Side-chain swaps in a minibinder directed at LSm8

The target was the eukaryotic U6 snRNA-associated Sm-like protein LSm8, a subunit of the ring that binds U6 RNA. The site comprised a patch of β-strands, an adjoining helix and the long loop leading to the C terminus. All structures and binding effects described here were computed rather than measured, and they may be mistaken.

Target sequence: MLLSELISVITNDGRNIVGILKGFDQATNIILDESHERVYSTKEGVQQIVLGLYIIRGDNISIVGELDEDLEARLDLTELRAHPLKPVIH

Starting minibinder, 88 residues: EELEVDGLTLSFKYHEAESPDEFAYLEFEPFKGKKGRRYRAEIIINEVDGEPSFIVAYKKEKSDSWILYPPQASLEQAKKYLELIIEQ

Predicted complex (target, then binder):
């Protein structure tokens, strides 16, 4: 995972947060810039909630990966349908 | 177990969730796409109460970083993202 890459994080509490990786520490706390949350549903397009500079605690991270920038440029979030993301239950 | 995708047969192993803080997932054996590149892929099953979201993740076999595709409501839709990987 490289600094300044556009990354996607799925959190343990069931959120999908997308942003530019600005830093991380040994505990895997992640700092994202220009970030937003994506909210999925089967009935309407993806809602985007602007977060800006945002810190995700390492203990709340479930999945981390990069976004495919070519796909993202072609992706129409208003037409995307998926079930709401579910929290991991501890 | 095998899945037919875009004219290729992809072998995978299903991993059930072993604790409440994990998700089940499909782990695909490394495969070669149509342009000759080798990939690893997984489909993560984010499910509670029988309504799963399917998250395709992949990387070039030697890469250190995974790429995540948007969550999908069905395995059939997730397969279309495997097709995108194969065509790369």
């Amino acid at each position: 995972m490289l600094l300044s890459e556009l990354i996607s994080v799925i959190t343990n509490d069931g959120r999908n947060i997308v942003g530019i990786l600005k830093g991380f520490d040994q505990a895997t706390n992640i700092i994202l810039d220009e970030s937003h949350e994506r909210v999925y549903s089967t009935k309407e397009g993806v809602q985007q909630i602007v977060l800006g500079l945002y810190i995700i605690r390492g203990d709340n991270i479930s999945i981390v990966g990069e976004l495919d920038e070519d796909l993202e440029a072609r992706l129409d979030l208003t037409e995307l349908r998926a079930h709401p993301l579910k929290p991991v239950i501890h | 177990e095998e899945l037919e995708v875009d004219g290729l047969t992809l072998s995978f192993k299903y991993h059930e969730a072993e604790s409440p803080d994990e998700f089940a997932y499909l782990e695909f054996e490394p495969f070669k796409g149509k342009k000759g590149r080798r990939y690893r892929a997984e489909i993560i099953i984010n499910e509670v109460d029988g309504e799963p979201s399917f998250i395709v993740a992949y990387k070039k076999e030697k890469s250190d970083s995974w790429i995540l595709y948007p969550p999908q409501a069905s395995l059939e839709q997730a397969k279309k993202y495997l097709e995108l990987i194969i065509e790369q």

In the starting model, binder W66 and L68 formed backbone hydrogen bonds with target E66, while binder I44, I55 and L68 lay against the target strands. Binder Y69 and Y81 met the target helix at L71, and binder residues including N46, S53, P70 and P71 engaged the long loop. Each round applied one or more swaps to the running best, initially this design.

In round 1, E51N + Q88Y was likely detrimental to binding, relative to the running best, and was not kept. Binder N51, in a strand, rested against target H83 as the glutamate had. Binder Q88 had grazed target D68, whereas Y88 found no stable partner. These small contact changes did not explain the decline.

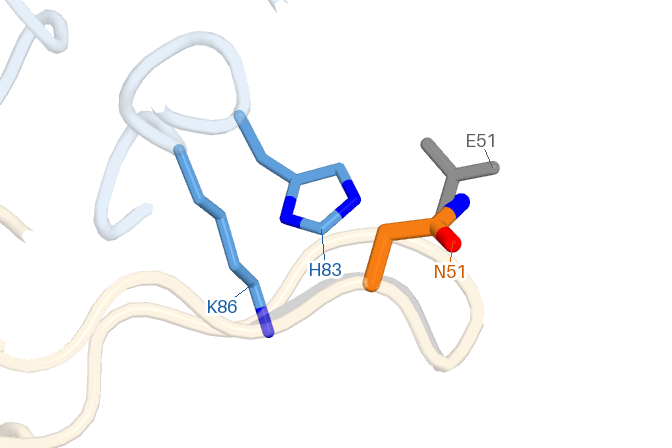
E51N near target H83 and K86, with the old side chain in gray, the new one in orange and target residues in blue. Dashes in these pictures mark polar contacts in a single prediction; only those that persist from model to model count as bonds in the text.

With P52L + P71W + Q72Y in round 2, the modelled association deteriorated sharply, and the swaps were dropped. Beforehand, the backbone of binder P52 had hydrogen-bonded to target H83, loop residue P71 had nestled against target Y40 and L85, and Q72 had brushed target L80 and A82. The variant could not be placed reliably on the target. Tryptophan may have been too bulky for the P71 site, but the swaps were not tested apart.

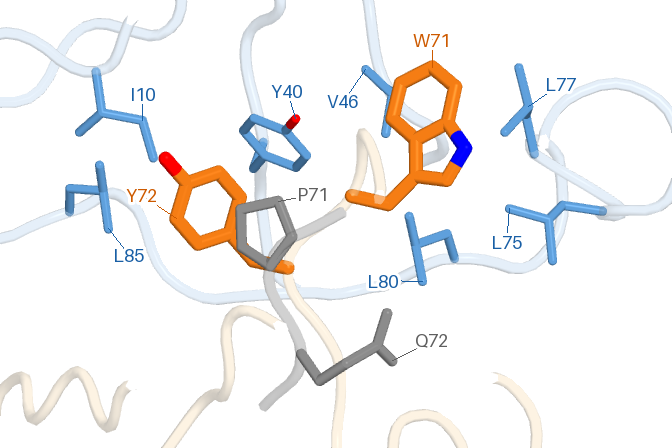
P71W + Q72Y with target residues including Y40, L80 and L85.

In round 3, predicted binding by the Y81S variant trailed that of the running best, so the tyrosine stayed. Y81 had reached from the binder helix to target L71. Serine made no lasting contact, and the hydrogen bond from binder P52 to target H83 also disappeared. A small polar side chain was probably unable to cover the target leucine as the aromatic ring had.

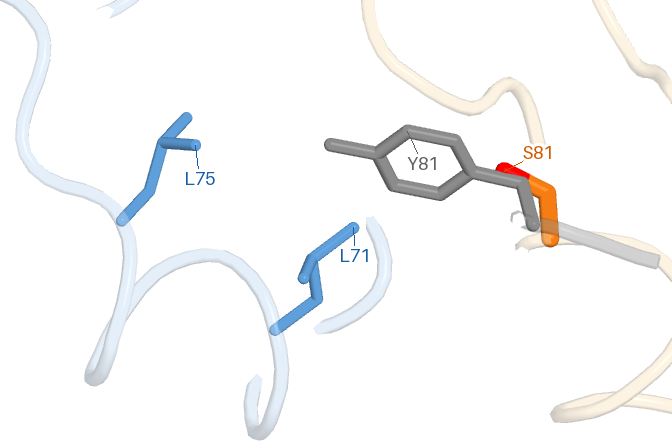
Y81S with target L71 and L75.

With W66L + L68K in round 4, the computed hold on the target loosened greatly, and the pair was discarded. Both original residues had bonded to the backbone of target E66, and binder L68 had also covered target S8, I63, V64 and G65. No dependable bound arrangement emerged for the variant. The cost of burying a lysine charge on this largely nonpolar patch was a plausible cause, although W66L could have contributed.

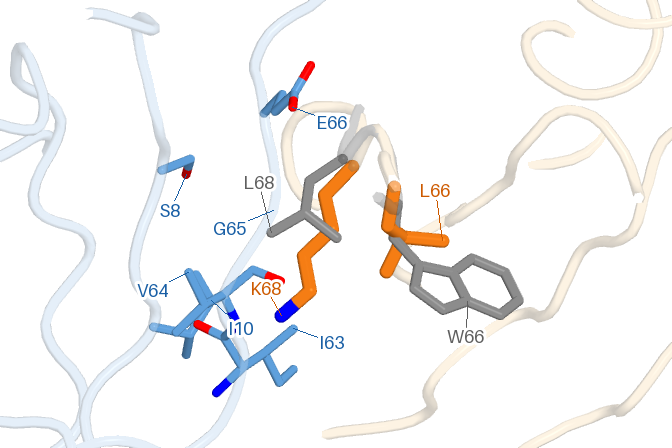
W66L + L68K laid onto the earlier design's pose, with target S8, I10 and I63 through E66.

Relative to the running best, P20V in round 5 made the predicted interaction neither stronger nor weaker, and it was not adopted. In this binder loop, P20 had shared a backbone hydrogen bond with target I89, whereas V20 leaned on target H90. One peripheral contact apparently made up for the other.

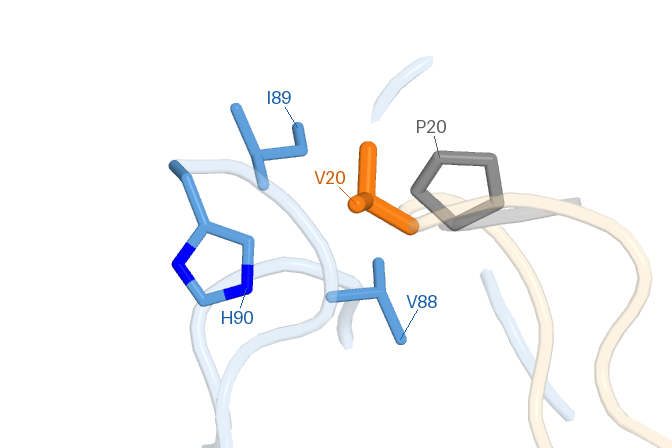
P20V with target V88, I89 and H90.

When I55M + S65H was put into the binder in round 6, expected affinity fell, and the running best was retained. Binder M55 preserved the strand's contact with target I10. In the binder loop, H65 still hydrogen-bonded to target E66 and now touched target L2, but lacked serine's packing against E66 and its bond to the target M1 backbone. Binder L68 also lost contact with target S8 and V64, suggesting that one or both swaps had shifted its seating.

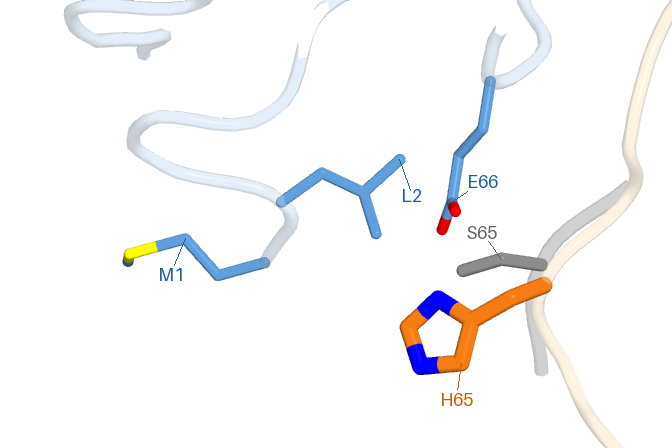
S65H with target M1, L2 and E66.

In round 7, L84Y was likely harmful to binding compared with the running best, and it was set aside. L84, in the binder helix, had only skimmed target L71, while the longer tyrosine reached target R74. The added contact brought no predicted benefit, and the contacts left the reason unclear.

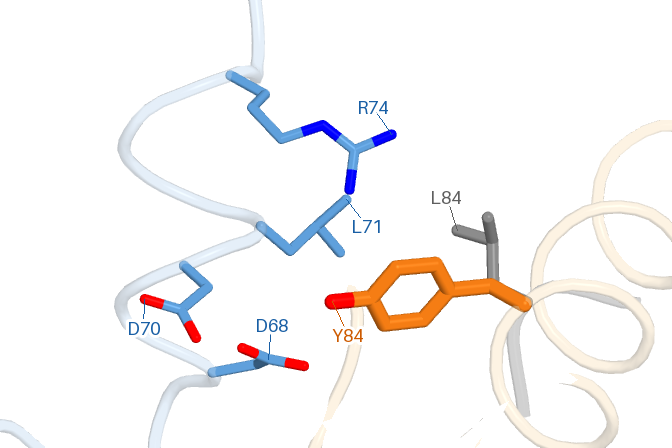
L84Y with target D68, D70, L71 and R74.

With E22R + L68H in round 8, the modelled association deteriorated severely, and neither swap was kept. Binder loop position 22 remained at the fringe, near target V88. Binder H68 maintained the backbone pairing with target E66 and contact with I63 and G65, but no longer met S8 or V64. Binder S65 also lost its bond to target M1. A flat, polar ring probably fitted the strand patch less well than leucine, though an effect of E22R could not be excluded.

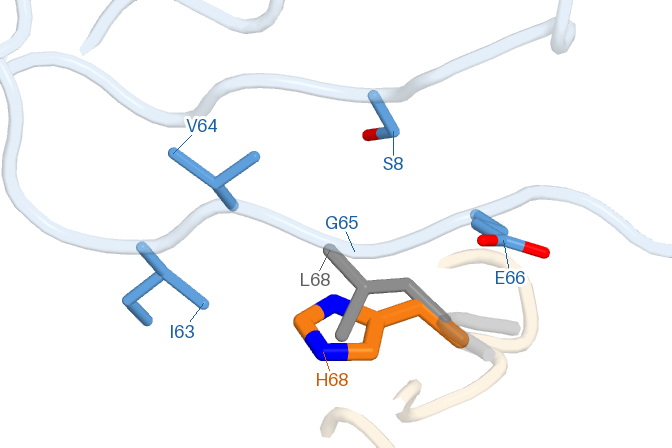
L68H with target S8 and I63 through E66.

In round 9, computed binding by the P70L variant fell far behind that of the running best, and proline was retained. Binder P70 had sat against target L75 and L80, and its replacement left the binding geometry uncertain. Since leucine is also nonpolar, this loop position seemed to need proline's compact ring or its restraint on the backbone.

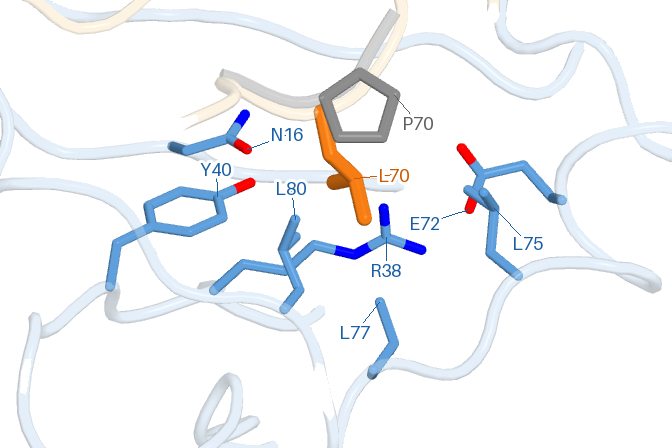
P70L with target residues including Y40, L75 and L80.

With I44M + L68Q + Q72K in round 10, the predicted hold on the target became much looser, and the set was rejected. Binder M44 still met target I63, and K72 lay more fully against target L80. Binder Q68 kept its backbone pairing and hydrogen-bonded to target S8 but gave up target I63 and V64, while binder P71 parted from target L85. The new polar bond may have been poor compensation for lost nonpolar packing, although no swap was isolated.

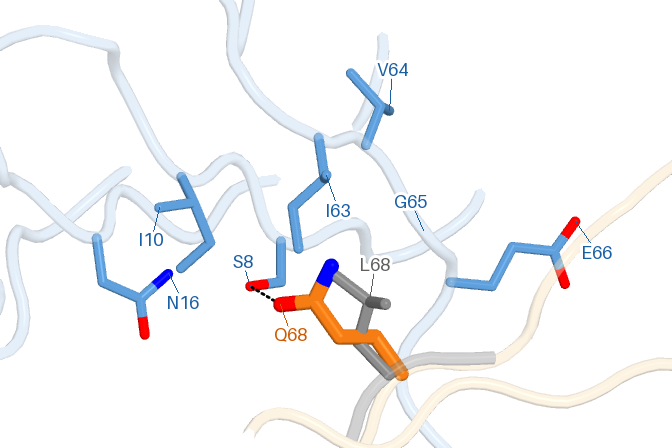
L68Q with target residues including S8, I63, V64 and G65.

Relative to the running best, F23L + A73E in round 11 made the modelled interaction stronger, and both loop swaps were carried forward. Binder L23 touched target V88 as phenylalanine had. Binder A73 had scarcely reached target R81, A82 and H83, whereas E73 settled against R81 and A82. Greater reach, perhaps aided by a negative charge near the arginine, could explain the gain, but the credit belonged to the pair.

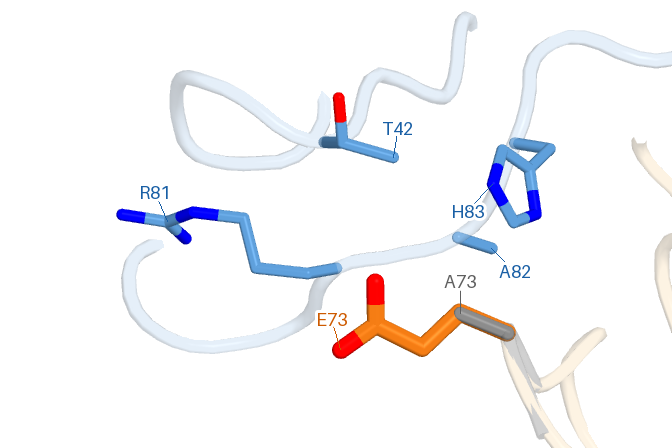
A73E with target T42, R81, A82 and H83.

When P70R was put into this new running best in round 12, predicted affinity fell steeply, and the swap was dropped. Binder P70 had been in contact with target L80, and the arginine variant had no well-defined position on the target. Both a nonpolar and a charged replacement had now fared similarly, strengthening the inference that proline's shape or rigidity mattered.

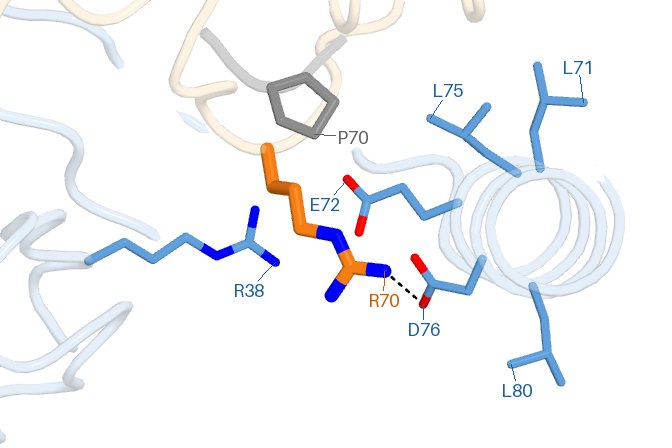
P70R with target residues including R38, L75 and L80.

In round 13, I67V + Y69E + Y81E was likely very detrimental to binding and was not adopted. Along the binder strand, V67 still met target D68, while E69 kept target L71 but lost D68. Binder E81 exchanged contact with target L71 for a salt bridge to R74. Elsewhere, binder Y58 gained a hydrogen bond to target D68 and binder S65 gained packing against target E66, but binder L68 and E73 lost target V64 and A82, respectively. The glutamates probably covered target L71 poorly and may have been repelled by nearby acidic residues.

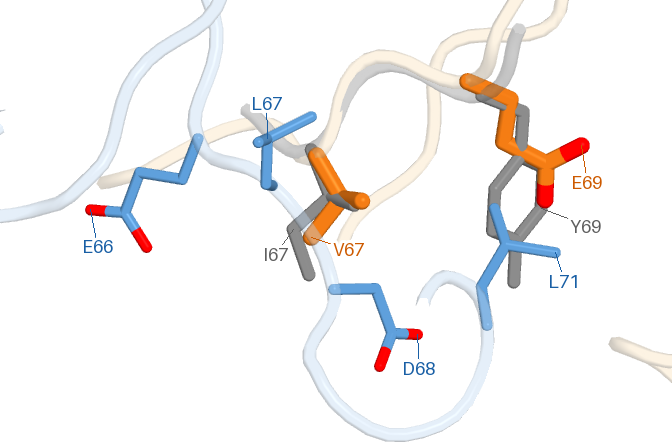
I67V + Y69E with target E66, L67, D68 and L71.

With I67K + L68N in round 14, the computed association worsened drastically, leaving the running best unchanged. Binder I67 had lain against target D68, and binder L68 across the strand patch. The variant gave no trustworthy complex from which to read contacts. As in the other rounds that made position 68 polar, loss of the leucine was a reasonable suspect, though it was never swapped alone.

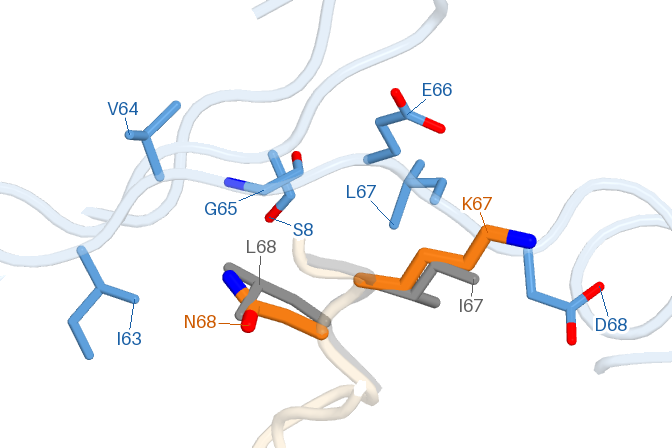
I67K + L68N laid onto the earlier design's pose, with target S8 and I63 through D68.

In round 15, predicted binding by the E51K + L84I + Q88Y variant trailed the running best by a wide margin, and it was discarded. Binder K51 stayed against target H83 but lacked the backbone hydrogen bond that E51 made to target K86 in the running best. Binder I84 had no steady partner, and E73 lost target A82. New hydrogen bonds from binder Y88 and Y69 to target D68 did not compensate. Repulsion between binder K51 and target K86 was one possible contributor.

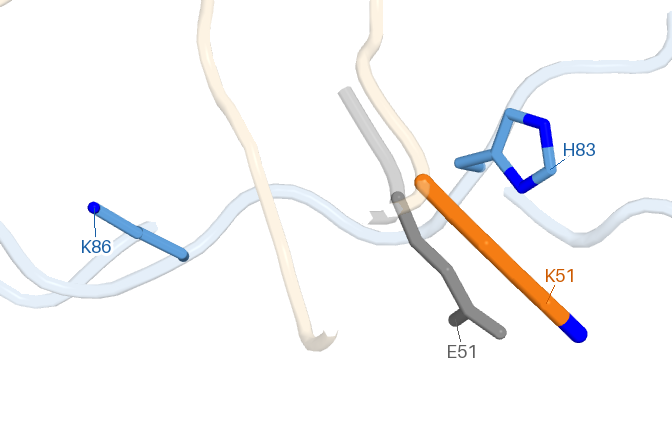
E51K with target H83 and K86.

With V48E in round 16, the modelled hold on the target tightened, and this variant became the running best. At this binder strand position, both valine and glutamate lay against target K86. No salt bridge was seen, but glutamate plausibly added electrostatic attraction to the lysine while preserving the packing. The gain could be assigned to this swap because it was made alone.

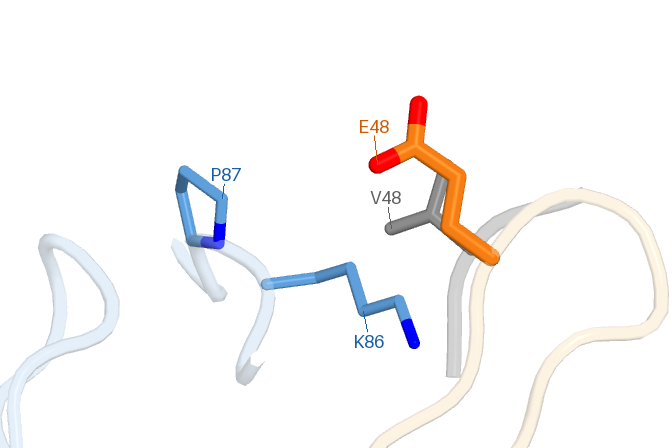
V48E with target K86 and P87.

Relative to the running best, N46Y + E48D in round 17 made the predicted interaction weaker, and it was not kept. Binder N46, in a strand, had touched target L85 and K86 and hydrogen-bonded to the K86 backbone. Y46 lost that bond and spread over target I10, I63, L85 and V88. Binder D48 formed a salt bridge with target K86 and binder P70 regained target L75, but binder E51 lost its backbone bond to K86. The asparagine's hydrogen bond may have been worth more than the added contacts, although the swaps were not separated.

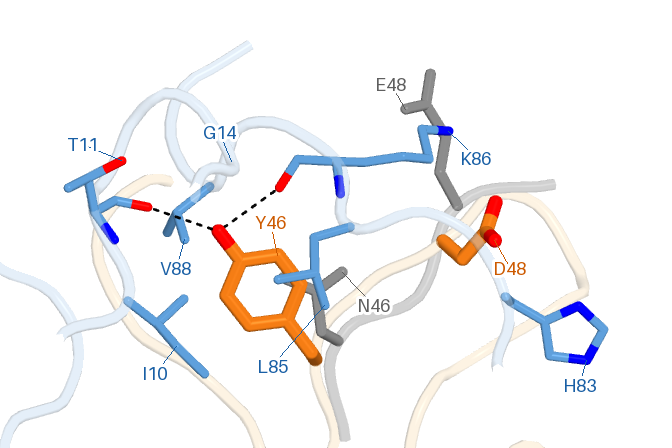
N46Y + E48D with target residues including I10, L85, K86 and V88.

When I44F + P52A + E73M was put into the binder in round 18, expected affinity rose, and all three swaps were kept. Binder F44 remained on target I63, which binder L23 and I55 now also reached. Binder M73 held target R81 and A82 and extended to T42 and H83. Against this, binder A52 lacked proline's backbone bond to target H83, binder E51 lost its backbone bond to target K86, and binder Y69 left target D68. Broader packing probably outweighed these losses, but each swap's share was unresolved.

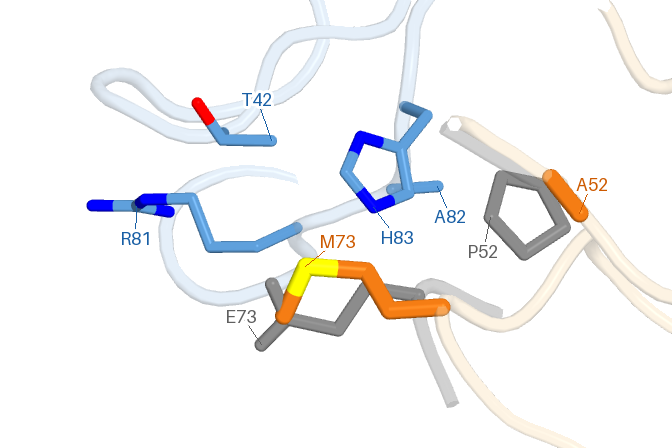
P52A + E73M with target T42, R81, A82 and H83.

The round 18 design was the best overall and differed from the start by F23L + I44F + V48E + P52A + A73M. Its predicted binding was far better than that of the starting design, and its interface was modelled with confidence.

Final sequence: EELEVDGLTLSFKYHEAESPDELAYLEFEPFKGKKGRRYRAEIFINEEDGEASFIVAYKKEKSDSWILYPPQMSLEQAKKYLELIIEQ

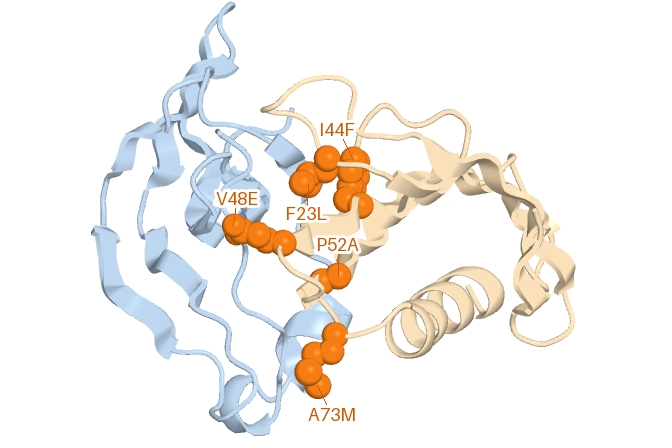
The whole final complex, with the target in pale blue, the binder in pale orange and side chains that differ from the start as orange spheres.

Overall, the predictions favored a binder that paired its backbone with target E66 through positions 66 and 68 and covered the adjacent strand patch with leucine at 68. In the best design, nonpolar side chains at binder positions 23, 44 and 55 also gathered around target I63. Proline was preferred at binder position 70, against target L75 and L80, with P71 retained beside it. Tyrosine was preferred at 81, and possibly at 69, against target L71.

Along the target's long loop, the predictions favored glutamate at binder position 48, near target K86. With less direct support, they also favored a hydrogen-bonding asparagine at 46, a long side chain such as methionine at 73, and glutamate at 51, which formed a salt bridge with target K86 in the final model. They disfavored variants that made binder position 68 polar or charged, replaced P70, stripped the aromatic cover from target L71 or put a positive charge beside target K86. Extra hydrogen bonds and salt bridges did not by themselves ensure better predicted binding when established contacts were lost along the way.